# Reshaping a minibinder against MJ0327

The starting design is an 82-residue minibinder modelled with one helix and one strand against MJ0327, an uncharacterized protein from Methanocaldococcus jannaschii.

Target sequence: MINMKVAISMDVDKISNSFEDCKYFLIVRIDDNEVKSTKVIFNDESGKKSIVKENVNAIICKNISEENYKKFSKKIEIYHAEGDDVDKNISLFIEGELSKISNP

Starting design: MDEKQREILAVPRRVVREMERLGVRIREVSFDQDTRILRILMGLDPDEPPTEIEVRLDSEEQLRRVLRNGGFSGRIRIRRLQ

Backbone model:
């Protein structure tokens, strides 16, 4: 996995139950199957535009609305989080073990 | 996943958690493995230039000082409001 950016929809320290209502996005850059950097962008009016500007390759979330799925899935692969632990989900993503969301 | 990678995932989340507890408004936080630079972009008013804090984290104690309002060490760049 080379030079990948993944956005995870977060509440304080756990993956949020909702992409739309999360507190912030954790942008994780992965290169050579290793986490290289992280960035927090808050989910406010400006923050939703910032997700687009970050050029992410993937989103990890528990749930996403049909409207947002259609908006982002054109260029971004959307994965279903398994539980709410960040470290576990990043490991699963790197290993190719997370399932894609195909029908929200 | 090794301890270094867990740290990269944990540091910005810990900053968010602690700054929220303290009522500090932040706009952006980032942490880079290679440079070990933690950047925090803070702003009280979106219409004003934000304050940027940049710290190279060499130890847990430096992170604790960043979070406790006054123990910055390393290189700190502060951009003042105009």

The binder's first strand pairs with a target strand: Val29, Phe31 and the adjoining loop's Gln33 form backbone hydrogen bonds with target Val40, Thr38 and Lys36, respectively. The first helix lies alongside, setting Ile8, Leu9, Pro12 and Val16 on a largely nonpolar surface, while Arg13 forms salt bridges with target Asp13 and Asp87.

All structures and binding changes here come from computer predictions, not measurements. Each design modifies the incumbent, the best design so far. Residues belong to the binder unless marked as the target's.

## Design 1

What do Q5Y, R6H and E20D do in the first helix?

Prediction: Computed binding is about unchanged, and the incumbent stays. Tyr5 reaches target Ile94 and hydrogen-bonds to the target backbone at Asn33 instead of Val35. His6 gains a hydrogen bond to target Asp87, while the shorter Asp20 keeps the salt bridge to target Lys23. Lost packing at Met1 and Leu9 may offset the gains.

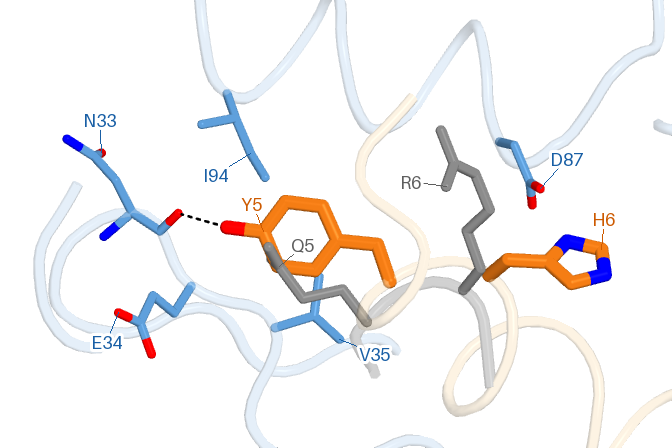
Q5Y and R6H (old side chains gray, new orange) are shown with target Asn33, Val35, Asp87 and Ile94 in blue. The close-ups each come from a single predicted structure, whose polar contacts are dashed; a bond that most other predictions lack is treated as absent in the text.

## Design 2

How does the pairing strand respond to E28V, V29Q and S30N?

Prediction: These substitutions are expected to hurt greatly and are dropped. Val28 cannot keep glutamate's salt bridge to target Lys39, although it and Asn30 still touch that lysine. Gln29 preserves the backbone pairing but presses a polar side chain against target Val40. Either change could be costly.

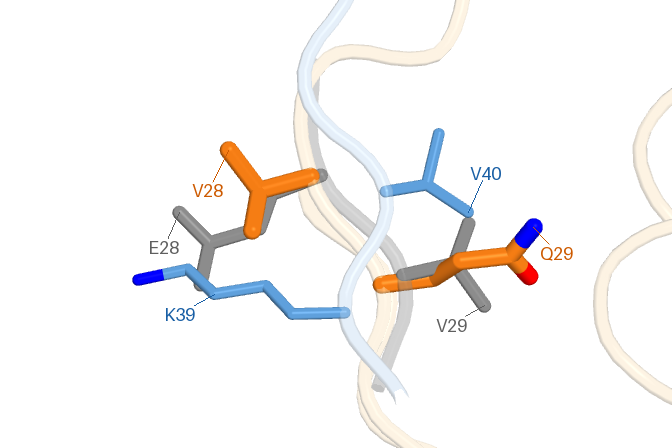
V29Q and E28V appear beside target Lys39 and Val40.

## Design 3

What follows from L9A, E20R and S30E?

Prediction: The set is computed to be roughly neutral and is not kept. Ala9 gives up leucine's packing against target Val28, Val35, Asp87 and Ile90. Arg20 exchanges a salt bridge with target Lys23 for contact with target Phe42, and Glu30 stays against target Lys39. New contacts from Met1, Arg6 and Pro12 may compensate for the smaller Ala9.

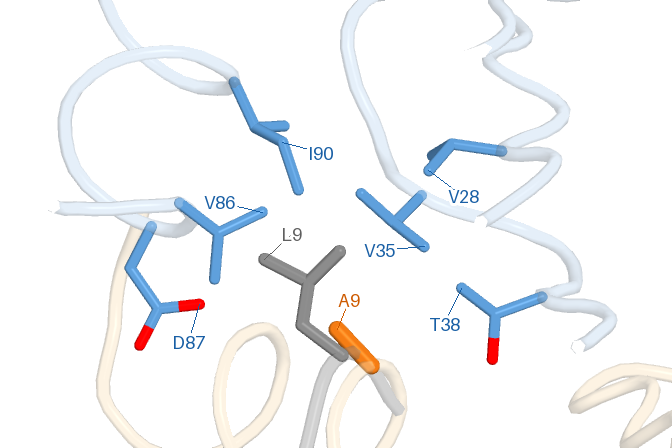
L9A is shown among target Val28, Val35, Thr38, Asp87 and Ile90.

## Design 4

What if L9A comes with Q5D, P12V and D32P?

Prediction: This is expected to hurt slightly, so the incumbent remains. Asp5 retains glutamine's contacts and Val12 adds target Val40, but Ala9 again loses packing and Pro32 draws away from target Ser37. Proline generally suits strands poorly, which may contribute.

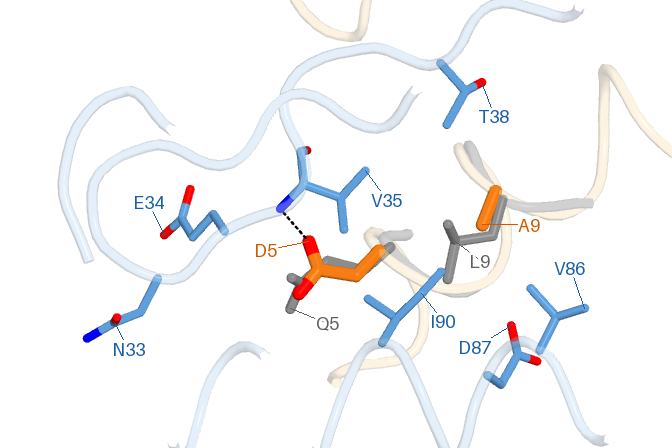
L9A and Q5D are drawn with target Glu34, Val35, Asp87 and Ile90.

## Design 5

How do Q5Y, V29Q and Q33L fare together?

Prediction: They are computed to be strongly unfavorable and are discarded. Tyr5 again shifts its hydrogen bond to target Asn33. Leu33 keeps the backbone bond to target Lys36 but loses the packing, and Gln29 again meets target Val40. Since Design 2 shares V29Q and Design 1 tolerates Q5Y, suspicion falls on glutamine at position 29, though it is never tested alone.

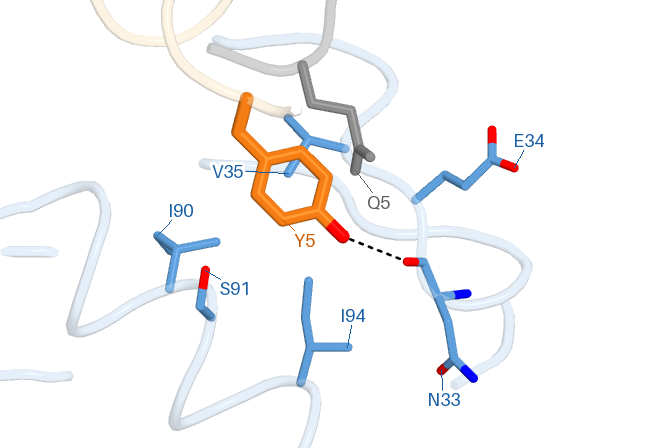
Q5Y appears with target Asn33, Val35, Ile90 and Ile94.

## Design 6

What is the effect of R6E, E28Y, Q62E and S73T?

Prediction: A slightly unfavorable change is computed, leaving the incumbent in place. Glu6 puts negative charge near target Asp87, and Tyr28 forfeits the salt bridge to target Lys39. Poorer charge matching is a plausible cause, as positions 62 and 73 make no lasting target contact.

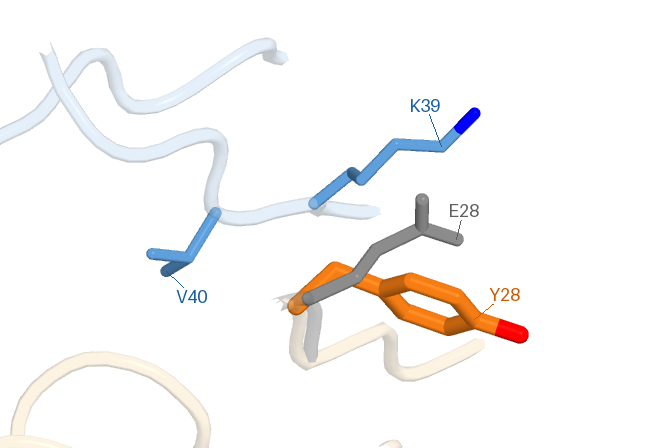
E28Y is shown near target Lys39 and Val40.

## Design 7

What happens with R17L, R25P and Q33A?

Prediction: The trio is expected to help, and this design becomes the incumbent. The contacts do not explain why. Leu17 loses arginine's salt bridge to target Asp13, Ala33 keeps both the backbone bond and the packing with target Lys36, and Pro25 stays off the interface. Proline might stiffen its loop, but its share of the gain is unknown.

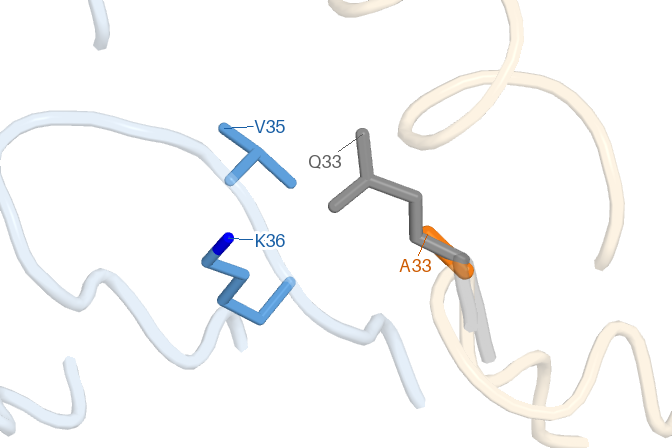
Q33A is drawn beside target Val35 and Lys36.

## Design 8

Do the charge changes M1D, E20R and A33E matter?

Prediction: Little net effect is expected, and none is retained. Asp1 replaces methionine's packing with a like charge near target Asp87, and Arg20 again leaves target Lys23 for Phe42. Glu33 maintains the contacts with target Lys36. New polar contacts, including a salt bridge from Lys4 to target Glu34, may balance the losses.

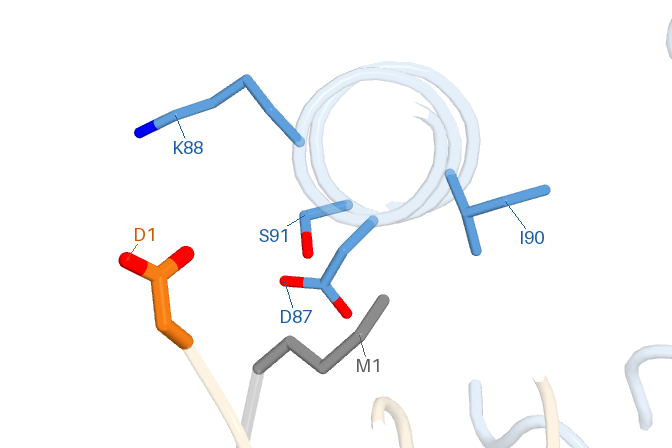
M1D appears with target Asp87, Lys88, Ile90 and Ser91.

## Design 9

Where do D2S, Q5S and T51I lead?

Prediction: Modelled binding stays about level, so the incumbent holds. Both serines hydrogen-bond to target Glu34, and Ser5 preserves glutamine's bond to the backbone of target Val35. Ile51 does not engage the target. Added hydrogen bonds may bring little where they compete with water.

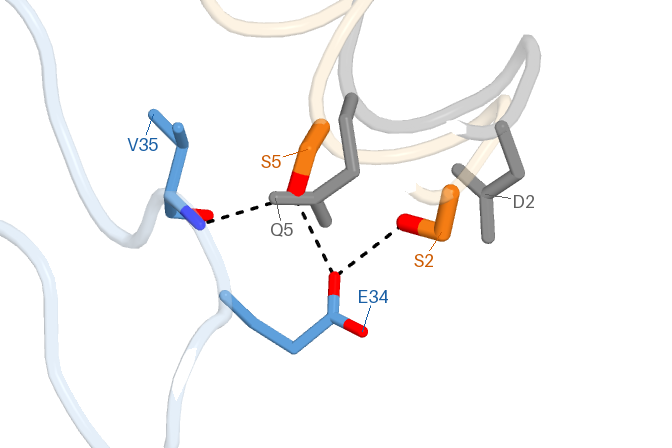
Q5S and D2S are shown with target Glu34 and Val35.

## Design 10

What comes of combining D2S, I8V, R27A and F31Y?

Prediction: The combination is expected to hurt and is set aside. Val8 adds packing against target Ser37 and Thr38, and Tyr31 keeps the backbone bond to that threonine. Positions 2 and 27 have little or no target contact before or after. Pro12 loses contact with target Thr38, but no clear cause emerges.

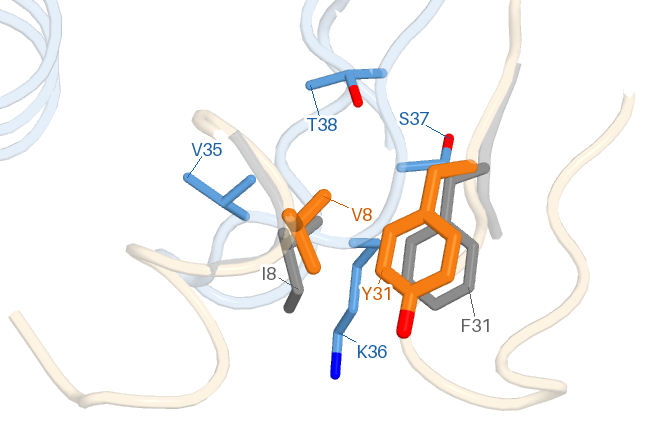
I8V and F31Y are drawn along target Val35, Lys36, Ser37 and Thr38.

## Design 11

How do M1Q, Q5Y and P46E compare with the incumbent?

Prediction: They are computed to be unfavorable and go no further. Gln1 abandons methionine's packing against target Asp87, Ile90 and Ser91, Tyr5 again reaches target Asn33 and Ile94, and Glu46 only grazes target Ser46. Lost packing may matter, yet other designs tolerate Tyr5 or the loss of Met1, so context probably counts.

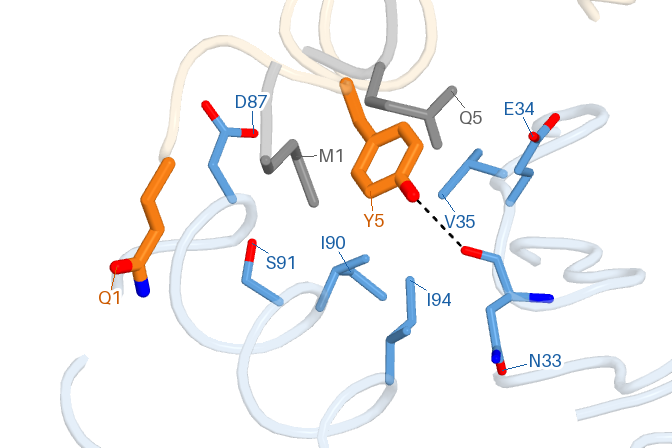
Q5Y and M1Q appear with target Asn33, Val35, Asp87, Ile90, Ser91 and Ile94.

## Design 12

What do the smaller side chains of Q5S, I8V, L67A and I78V bring?

Prediction: They are expected to help slightly, and all four join the incumbent. Ser5 keeps the hydrogen bond to target Val35, while Val8 adds contact with target Ser37. Positions 67 and 78 lie off the interface. Arg13 and Arg14 gain salt bridges to target Asp87 and Asp13, respectively, perhaps because the helix settles differently. Q5S and I8V each appear earlier without a gain, so neither earns sole credit.

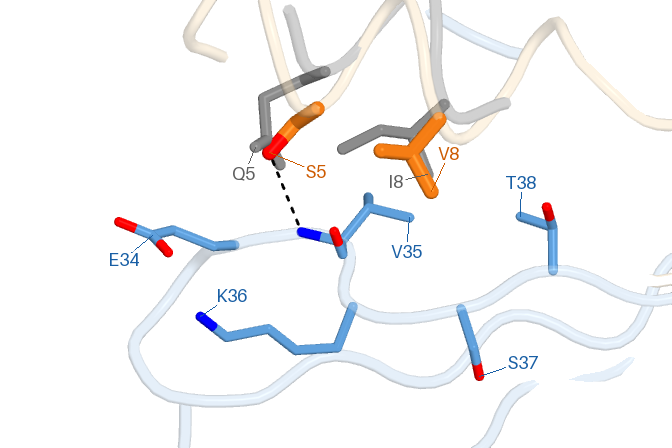
I8V and Q5S are shown along the target strand from Glu34 to Thr38.

## Design 13

What changes with D34E, T51I and D58L?

Prediction: The result is computed to be slightly favorable, giving a new incumbent. Asp34 only brushes target Arg29 and Lys36, whereas Glu34, one methylene longer, forms a salt bridge with the arginine and rests against the lysine. Extra reach is a likely explanation, although indirect effects from Ile51 and Leu58 remain possible.

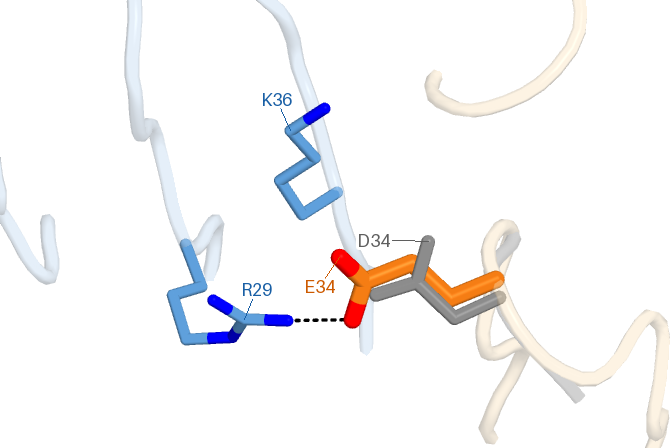
D34E is drawn with target Arg29 and Lys36.

## Design 14

How does the interface take S5R, P12V, V29D and F31H?

Prediction: They are expected to hurt severely and are rejected. No reliable bound arrangement emerges, so new contacts cannot be read. The replaced residues touch target Val35, Thr38 and Val40 in the incumbent. Putting aspartate and histidine in place of two hydrophobic residues may destabilize the pairing strand.

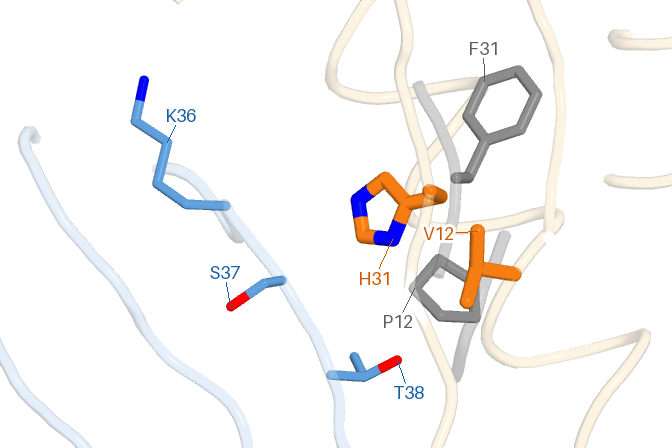
F31H and P12V appear near target Lys36, Ser37 and Thr38, with the old binder laid onto the new pose.

## Design 15

What results from M1N, P12Y and E28H?

Prediction: A strongly unfavorable effect is computed, and the incumbent stands. Asn1 leaves target Asp87 and Ile90 for Glu34, while His28 stays against target Lys39. Tyr12 adds target Tyr24 and Leu26 to proline's contacts, but the Val8 backbone loses its hydrogen bond to target Thr38. The bulky ring may displace the helix, although Design 3 loses that same bond without a net penalty.

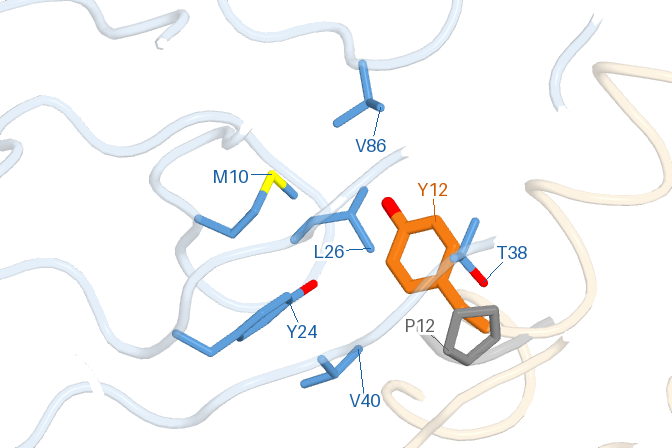
P12Y is shown among target Tyr24, Leu26, Thr38 and Val40.

## What the predictions favor

Design 13 is the best overall, with predicted binding far better than the start. It carries Q5S, I8V, R17L, R25P, Q33A, D34E, T51I, D58L, L67A and I78V.

Final design: MDEKSREVLAVPRRVVLEMERLGVPIREVSFDAETRILRILMGLDPDEPPIEIEVRLLSEEQLRRVARNGGFSGRIRVRRLQ

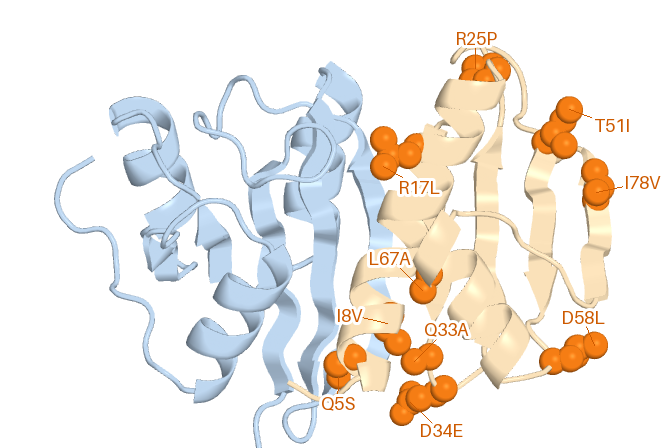
The final complex shows the target in pale blue and the binder in pale orange, with side chains that differ from the start as orange spheres.

The predictions favor a binder that pairs its backbone with target Val40, Thr38 and Lys36, using hydrophobic Val29 and Phe31; alanine suffices at position 33. On the helix, nonpolar Val8, Leu9, Pro12 and Val16 cover target Val35, Thr38, Val40, Phe42 and Ile90, though Leu9 can shrink in some combinations. Serine at position 5 is enough to hydrogen-bond to the backbone of target Val35.

Around this patch, the favored design matches charges: Arg13 and Arg14 face the target's acidic Asp13 and Asp87, Glu20 meets target Lys23, and Glu34 reaches target Arg29. Position 20 appears tolerant of substitution.

The predictions argue most against polar or charged residues at position 29 and a large ring at position 12, and more tentatively against replacing Phe31 or putting proline in the pairing strand. Because every substitution comes in a group, these preferences are inferences about single positions.